The binder covers a surface of a bacterial type 11 methyltransferase made up of exposed strand, neighbouring helices and the loop at the end of the chain. It is an 81-residue minibinder that lays a strand alongside the target's own and rests a helix beside it. All structures and binding effects here are predicted by computer, and none is measured in a laboratory.

Target sequence: MENKKNMKKFYDTIAEKYDFIFSLSDVQKNFFQKYITGKKVLDVGAATGNLSKFLKNEGYDVISIDINEKLIEQAREKNVDVKNLDMMRIDELRKFDTIINVGNTLPHLNSKDEIFLFLKKAYSQLENNGKLIIQLGRV

Starting binder: GLNLTLEQVDDPYALILPAPGLDEEDLRDLLDIIMDFFEAYEAYEEAVESGEEEEDEAWERMLRRYRRAFERRMRERRRRQ

The predicted pose of the binder on its target:
């Protein structure tokens, strides 16, 4: 509870500087280009849209979601449309060839049951032979 | 079956786990693998907060622990198949 509230306040505070602090590396770009399949991509926890923007420029059809309104506004200023949608509601979206969950989005789900439910929802939204890519770590 | 790939991105803070289409048993194995990461990550955070270990050293130790746990689970999975 307290860590989640502090994390939201932290991201709200640094939203204007987010891209300077958390950049998309060439290693990450190469990794996603290697493993993404198909053209329809969901970017879960898109933040200021750095990955989404890169993928859109590479020709992918990307839907991007986050819940932090200040990060979403920063994305909009870069012409990246990030939808304000909770990751637990991704079953409201179309199906995708690849679903990407990057950053520390999963730790914000406070229980094993919530993570399992997200995984089930994510796989229900994948096309046949689709991929789920999960980044575990710090950005 | 679960054809899980663990790629350690050469960014010291990124660990990427691609997971092509899975059935429910595969999703449970994936969940266990994710929970192993959170357990290792919690230990890393405690080590840094205590001040007894430098952050980069604690991170590298965490990654080694996690890789060993991942490899153990993949061996156990192969025995079931």
């Amino acid at each position: 509870m307290e860590n989640k509230k502090n994390m939201k306040k932290f991201y709200d505070t640094i939203a204007e500087k987010y891209d300077f602090i958390f950049s998309l590396s060439d290693v990450q770009k190469n990794f996603f280009q290697k493993y993404i399949t198909g053209k329809k991509v969901l970017d879960v926890g898109a933040a200021t849209g750095n990955l989404s923007k890169f993928l859109k420029n590479e020709g992918y059809d990307v839907i991007s979601i986050d819940i932090n309104e200040k990060l979403i506004e920063q994305a909009r200023e870069k012409n990246v449309d990030v939808k304000n949608l909770d990751m637990m509601r991704i079953d409201e979206l179309r199906k995708f060839d690849t679903i990407i969950n990057v950053g520390n989005t999963l730790p914000h789900l406070n229980s094993k049951d919530e993570i399992f439910l997200f995984l089930k929802k994510a796989y229900s939204q994948l096309e046949n032979n689709g991929k789920l890519i999960i980044q575990l770590g710090r950005v | 079956g679960l054809n899980l790939t663990l790629e350690q991105v050469d960014d010291p803070y990124a660990l990427i786990l691609p997971a092509p289409g899975l059935d429910e048993e595969d999703l449970r194995d994936l969940l266990d693998i994710i929970m192993d990461f959170f357990e290792a990550y919690e230990a890393y955070e405690e080590a840094v907060e205590s001040g007894e270990e430098e952050e980069d050293e604690a991170w590298e130790r965490m990654l080694r622990r996690y890789r060993r746990a991942f490899e153990r689970r993949m061996r156990e999975r192969r025995r079931r198949q």

Each round mutates the best binder so far, called the parent.

## Round 1

Q: Help me check this one: with Glu7 to Asn and Phe37 to Leu, is the binder predicted to beat the parent?

A: No, it is a poorer binder in the model. Asn7, on the first strand, keeps target Phe31 but loses the contact and hydrogen bond with target Tyr35. Leu37, on the first helix, keeps target Leu136 but loses Gly137. Both shorter side chains may lack reach.

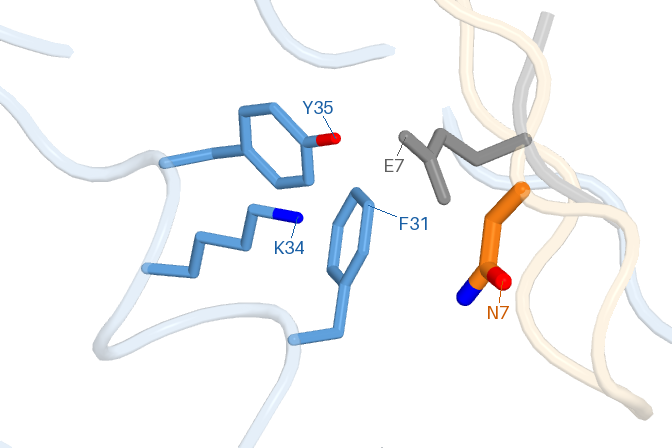
Glu7 to Asn near target Phe31 and Tyr35, with the old side chain gray, the new one orange and target residues blue. Throughout, dashed lines are the polar contacts of just the one model drawn; the description keeps to bonds found in a majority of the models.

## Round 2

Q: Does Ile16 to Thr cost us any binding?

A: No, predicted binding holds. On the second strand, threonine still meets target Phe31 and Ile133, though no longer Gln135. Both side chains are beta-branched, which suits a strand and may explain the tolerance. The parent stays.

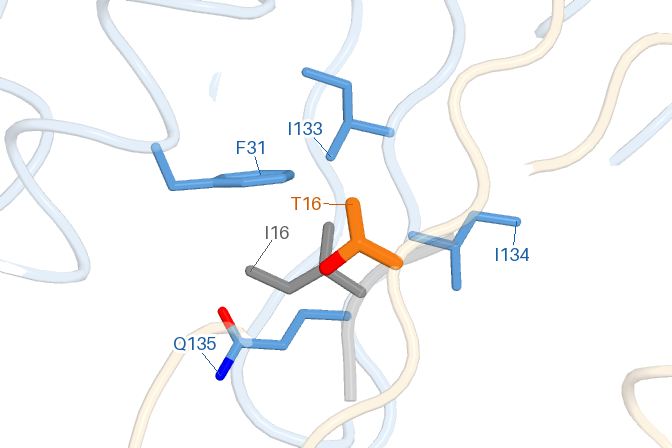
Ile16 to Thr near target Phe31, Ile133 and Gln135.

## Round 3

Q: Would you expect Glu7 to Ala with Ile34 to Ala to destabilise the complex?

A: Yes, it is predicted to be greatly destabilised. The model cannot place this binder reliably, so its contacts are unknown. In the parent, Glu7 meets target Phe31 and Tyr35, and helical Ile34 meets target Leu106 and Leu119. Alanine probably leaves too little surface, at either site or both.

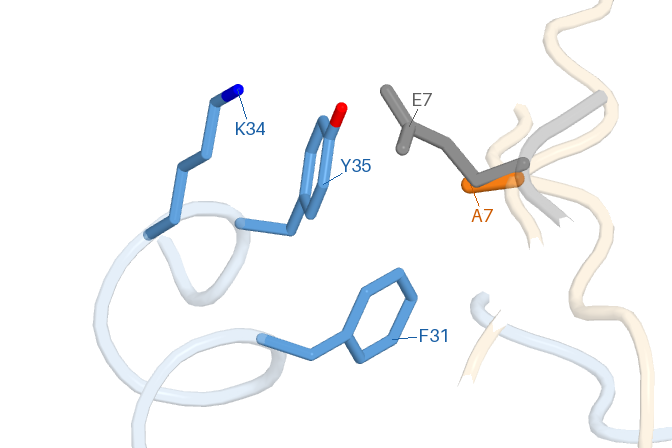
Glu7 to Ala near target Phe31 and Tyr35.

## Round 4

Q: With Tyr13 to Arg, Pro18 to Gln and Met35 to Val, is the binder stronger than the parent, or weaker?

A: Weaker, by prediction. The second strand's Tyr13 and Pro18 only graze the target, whereas Arg13 pairs backbones with target Leu136 and Gln18 hydrogen-bonds to the backbone of target Asn129. Helical Val35 keeps target Lys112. These contacts do not explain the decline.

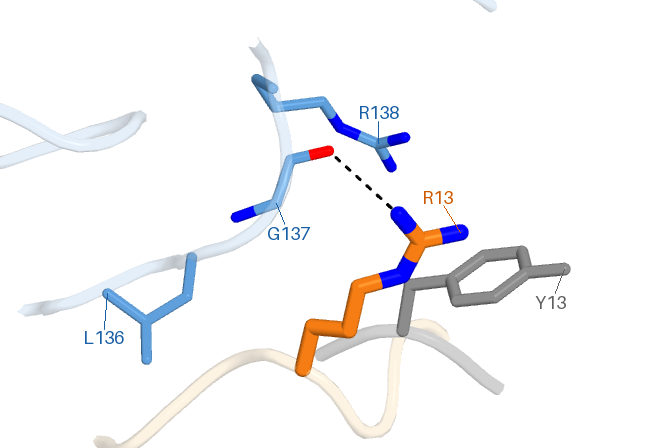
Tyr13 to Arg near target Leu136 and Arg138, with the old binder overlaid on the new pose.

## Round 5

Q: Is the version with Leu22 to Gly and Arg28 to Tyr a better binder than the parent?

A: No, they are predicted to be on par, so the parent stays. In the loop, Gly22 trades side-chain contact with target Tyr123 for a backbone hydrogen bond. Helical Tyr28 rests against target Phe116 as arginine does. Binder Asp32 loses its salt bridge to target Lys112, and the changes may balance.

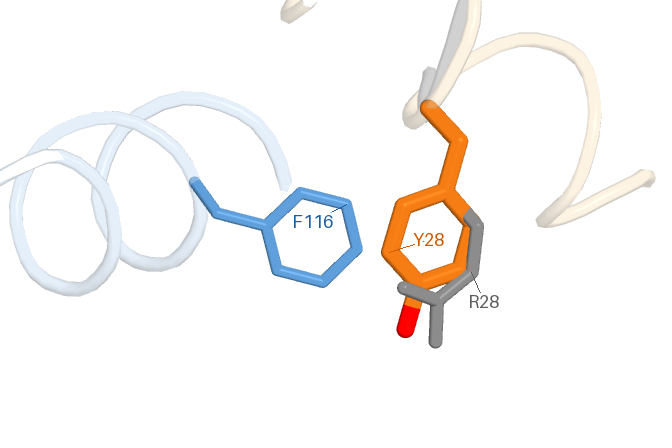
Arg28 to Tyr beside target Phe116.

## Round 6

Q: Do Asp32 to Glu and Trp59 to Glu cost us binding?

A: No cost is predicted, nor any gain. Glu32 keeps the negative charge and the salt bridge to target Lys112. On the second helix, Glu59 gives up tryptophan's contacts with target Gly137 and Arg138, suggesting that this large ring contributes little.

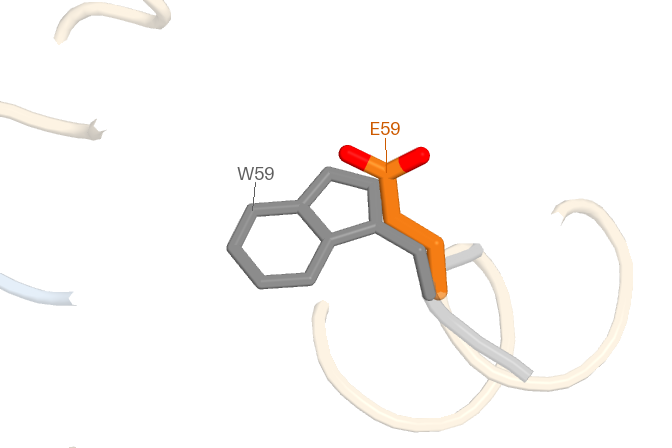
Trp59 to Glu, with the old binder overlaid on the new pose and no target residue near enough to draw.

## Round 7

Q: Would you expect Tyr13 to Asn, Leu27 to Tyr and Glu55 to Ala to destabilise the complex?

A: Yes, it is likely destabilised. Asn13 gains backbone pairing with target Leu136, but Ala55 loses the salt bridge to target Arg138. Helical Tyr27 keeps target Phe116, Lys120 and Tyr123 while losing Leu119, and binder Glu24 and Arg28 leave target Phe116. The bulkier ring may unseat the helix.

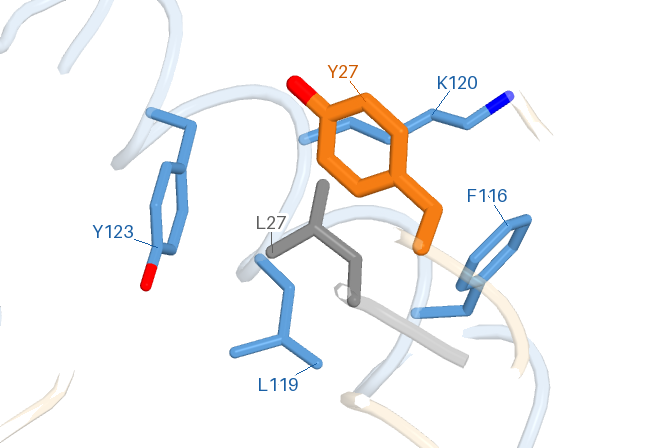
Leu27 to Tyr among target Phe116, Leu119, Lys120 and Tyr123.

## Round 8

Q: Which better describes Pro20 to Arg: stronger than the parent, or weaker?

A: A much stronger binder in the prediction, and it becomes the parent. Pro20, in the loop after the second strand, only brushes target Gly130. Arg20 hydrogen-bonds to target Asn129, and binder Tyr66 now reaches target Leu136. Proline is rigid and cannot donate hydrogen bonds, so arginine plausibly both relaxes the loop and secures the strand's end.

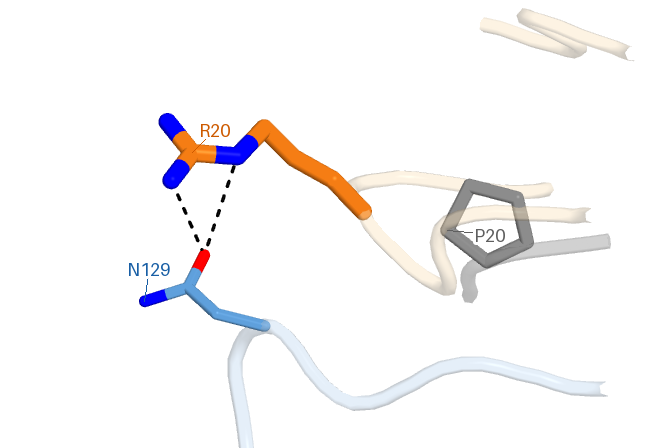
Pro20 to Arg beside target Asn129, with the old binder overlaid on the new pose.

## Round 9

Q: Do Val9 to Arg and Pro18 to Phe make a better binder than this parent?

A: No, a poorer one is predicted. Val9 nestles against target Val27, Gln28 and Phe31, whereas arginine hardly reaches Val27. Binder Asp10 also loses target Ser25 and Val27. Phe18 gains target Lys131, but a long, charged side chain at 9 probably suits that largely nonpolar patch badly.

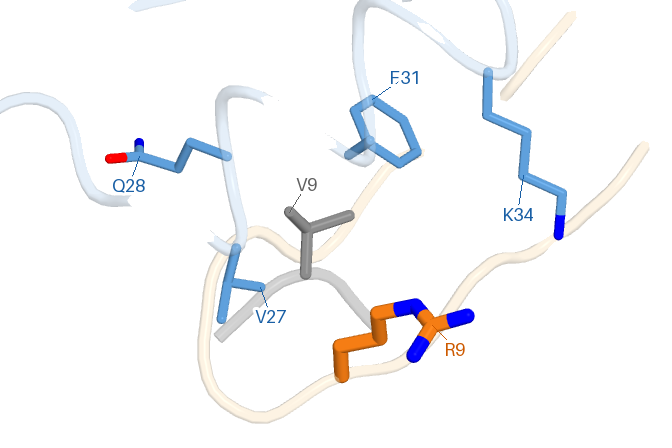
Val9 to Arg near target Val27, Gln28 and Phe31.

## Round 10

Q: Do Pro18 to Tyr and Tyr44 to Phe cost us anything?

A: Yes, predicted binding is lost. Tyr18 reaches target Tyr35, Lys131 and Ile133, well beyond proline's light touch, and helical Phe44 keeps target Arg138. However, binder Ala19 leaves target Leu126 and binder Tyr66 leaves target Leu136. The ring at 18 may gain contacts at its neighbours' expense.

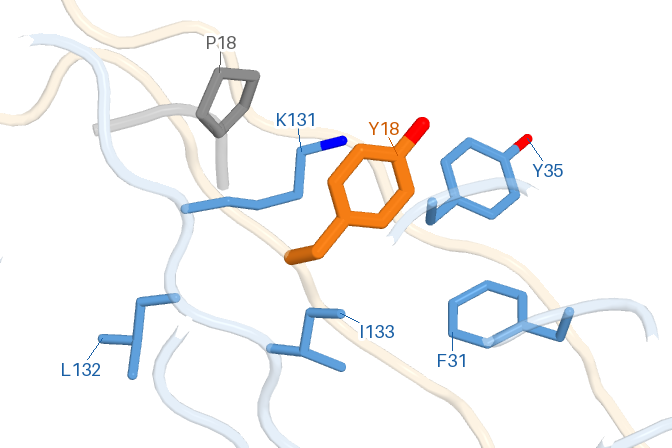
Pro18 to Tyr near target Tyr35, Lys131 and Ile133, with the old binder overlaid on the new pose.

## Round 11

Q: Would you expect Arg28 to Val with Tyr41 to Trp to destabilise the complex?

A: Yes, severely, according to the model. Val28 still meets target Phe116. Trp41, on the first helix, keeps target Arg138 but loses tyrosine's contact with Val139 and its hydrogen bond to that backbone. The missing hydroxyl may matter, as may valine's poor fit to helices.

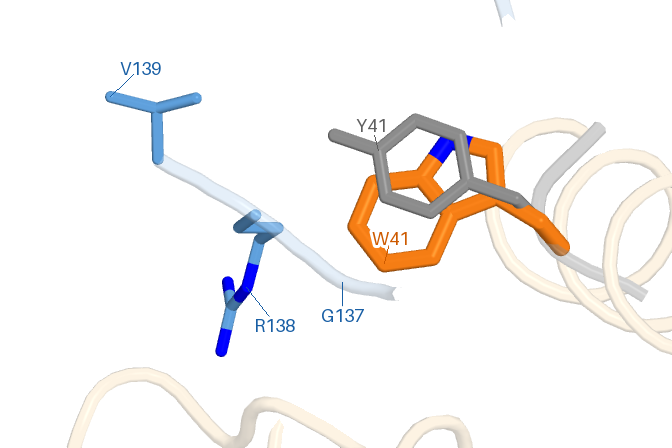
Tyr41 to Trp near target Arg138 and Val139.

## Round 12

Q: Is the Asp10 to Glu variant stronger than the parent, or weaker?

A: It is predicted to be weaker. Either acid in this loop hydrogen-bonds to target Ser25 and touches Val27, so local contacts offer no explanation. Farther off, binder Ile16 loses target Ile133 and binder Tyr66 loses target Leu136, hinting that the extra length shifts the fit.

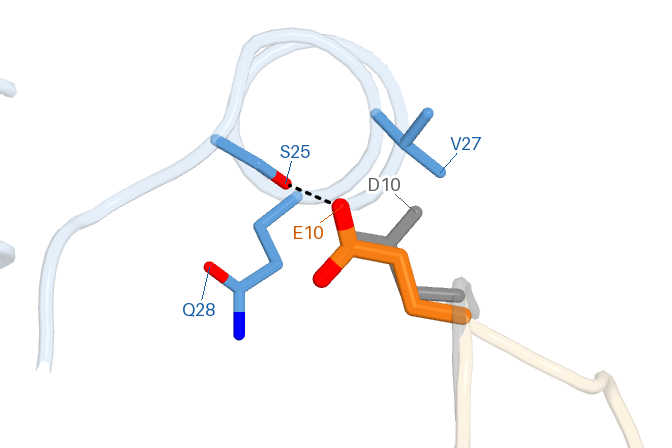
Asp10 to Glu beside target Ser25 and Val27.

## Round 13

Q: Can you check whether Leu17 to Met, Asp32 to Thr and Glu55 to Arg improve on the parent?

A: They are on par in the prediction, so the parent stays. On the second strand, Met17 preserves leucine's backbone pairing and contact with target Leu132. The salt bridges from 32 to target Lys112 and from 55 to target Arg138 disappear. They seem dispensable, perhaps because water competes for the charges.

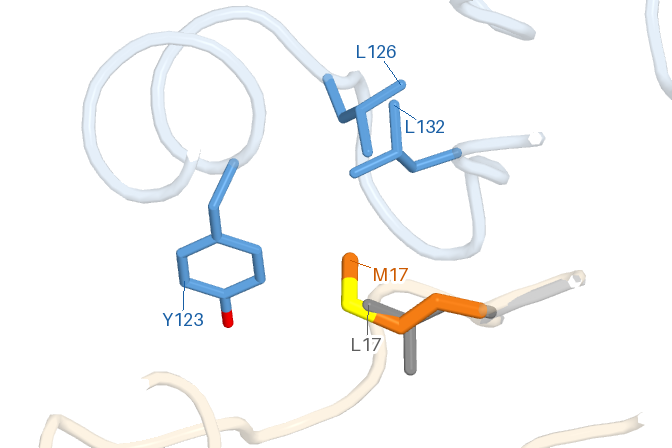
Leu17 to Met near target Tyr123, Leu126 and Leu132.

## Round 14

Q: Do Leu22 to Val, Leu27 to Val and Phe38 to Met cost us binding?

A: Yes, the predicted loss is large. Val22 loses the backbone hydrogen bond to target Tyr123, and binder Val27 keeps target Phe116 but loses Lys120. Helical Met38 keeps target Pro107 while exchanging Leu106 for Ile115. Together, these smaller side chains probably loosen the fit against the target's helices.

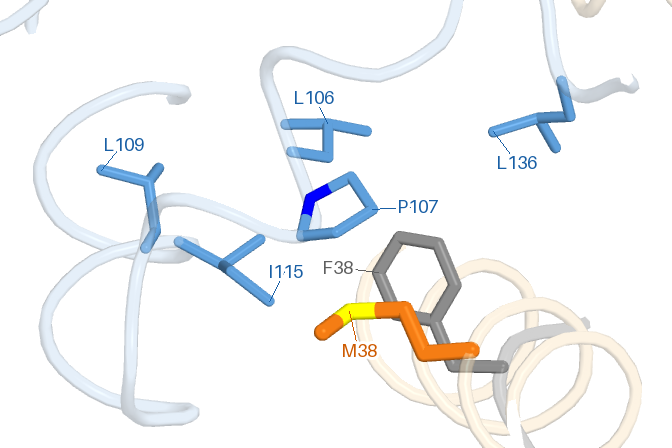
Phe38 to Met near target Leu106, Pro107 and Ile115.

## Round 15

Q: Would you expect Leu17 to Phe with Leu31 to Ser to destabilise the complex?

A: Yes, it is likely much less stable. Phe17 keeps target Leu132 and adds Ile134. Helical Leu31 sits among target Lys112, Ile115, Phe116 and Leu119, and serine retains only Ile115 and Phe116. A small polar group in this greasy hollow is the likelier culprit, though Phe17 could also crowd.

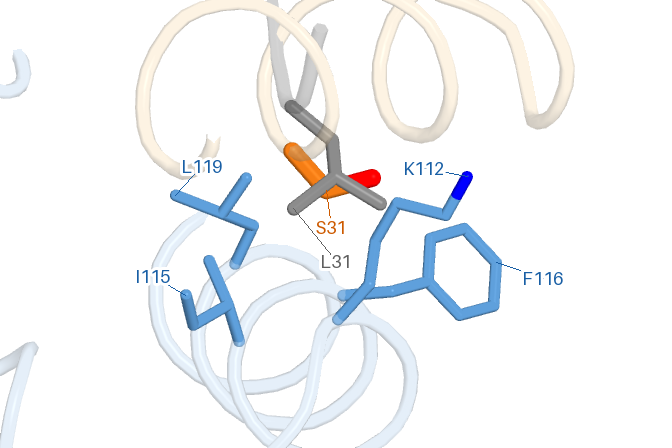
Leu31 to Ser among target Lys112, Ile115, Phe116 and Leu119.

## Round 16

Q: With Glu7 to Tyr, Leu17 to Met and Glu55 to Gln, is the binder stronger or weaker?

A: Stronger, the model says, and all three mutations enter the parent. Tyr7 lies against target Phe31 and Tyr35 without glutamate's hydrogen bond. Met17 adds target Tyr123, while Gln55 gives up the salt bridge to target Arg138, whose backbone now bonds to binder Asp11. Aromatic contact at 7 may help, but no variant isolates it.

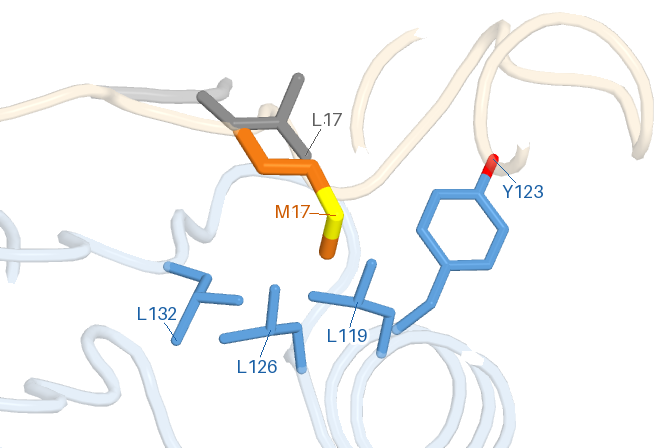
Leu17 to Met near target Tyr123, Leu126 and Leu132.

## Round 17

Q: Is the version with Tyr7 to Glu, Phe37 to Tyr and Tyr41 to Arg better than the parent?

A: No, it is computed to be a poorer binder. Glu7 regains the hydrogen bond to target Tyr35, and Tyr37 bonds to the backbone of target Leu136 while losing Gly137. Arg41 abandons target Arg138 and Val139, plausibly repelled by the like charge, though the blame may be shared.

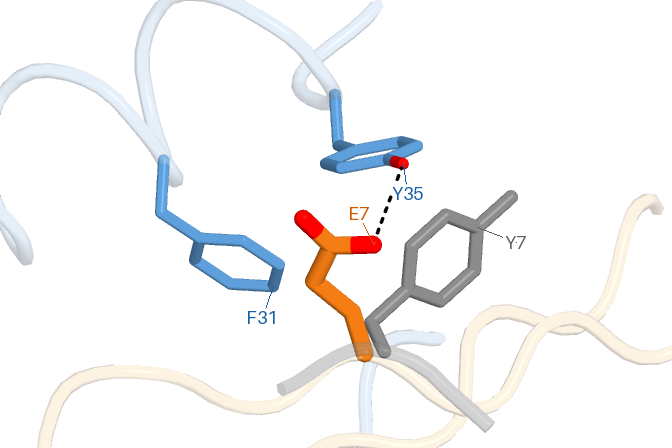
Tyr7 to Glu beside target Phe31 and Tyr35.

## Round 18

Q: Do Pro12 to Ser and Pro18 to Val cost us any binding?

A: No, predicted binding improves, and both are kept. Ser12, like proline, only skims the target. Val18 makes a firmer contact, with target Asn129, and binder Ile16 regains target Phe31 and Ile133. Valine suits strands and may let this one settle. Removing proline is no guarantee, since variants with glutamine, phenylalanine or tyrosine at 18 fare worse, always alongside other mutations.

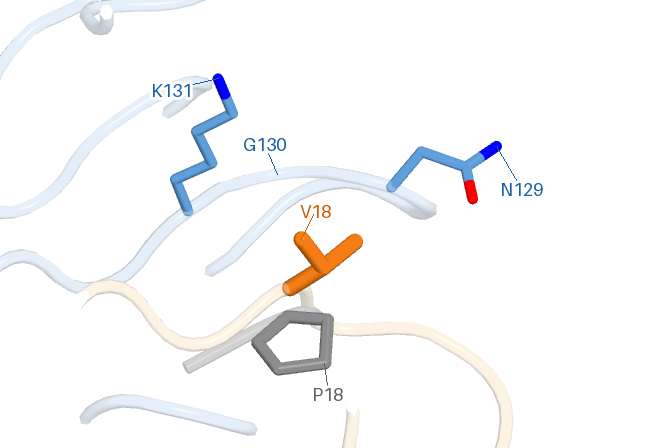
Pro18 to Val near target Asn129, Gly130 and Lys131.

## What this target wants

The best design is the binder from round 18: GLNLTLYQVDDSYALIMVARGLDEEDLRDLLDIIMDFFEAYEAYEEAVESGEEEQDEAWERMLRRYRRAFERRMRERRRRQ

It carries Tyr7, Ser12, Met17, Val18, Arg20 and Gln55, and is predicted to bind far better than the start.

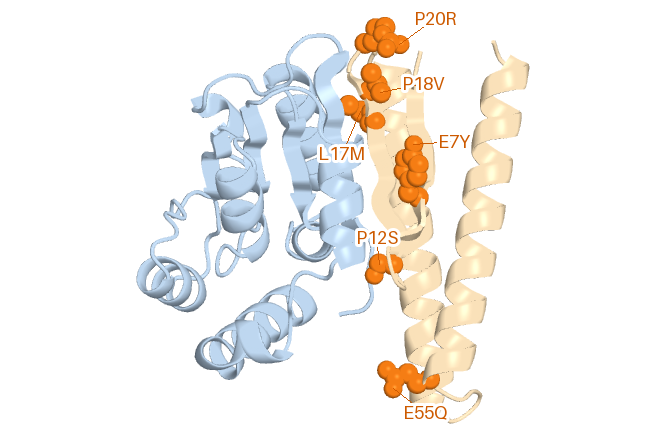
The final complex, with the target pale blue, the binder pale orange and side chains that differ from the start as orange spheres.

The predictions favor a binder strand paired with the target's backbone from Asn129 to Leu136, followed by arginine at 20, the only gain traced to a single mutation. They favor Tyr7 against target Phe31 and Tyr35, compact Val9 and Asp10 by target Val27, and Met17 and Val18 along the strand.

On the binder's first helix, they favor nonpolar Leu27, Leu31, Ile34 and Phe38 against the target's helices, Phe37 over target Leu136, and Tyr41 at target Arg138 and Val139. The salt bridges from binder positions 32 and 55, and the ring at 59, appear optional.

The predictions advise against lengthening Asp10. Less certainly, because these mutations come in groups, they advise against shrinking the helix's nonpolar side chains, putting arginine at 9 or a ring at 18, and replacing Tyr41.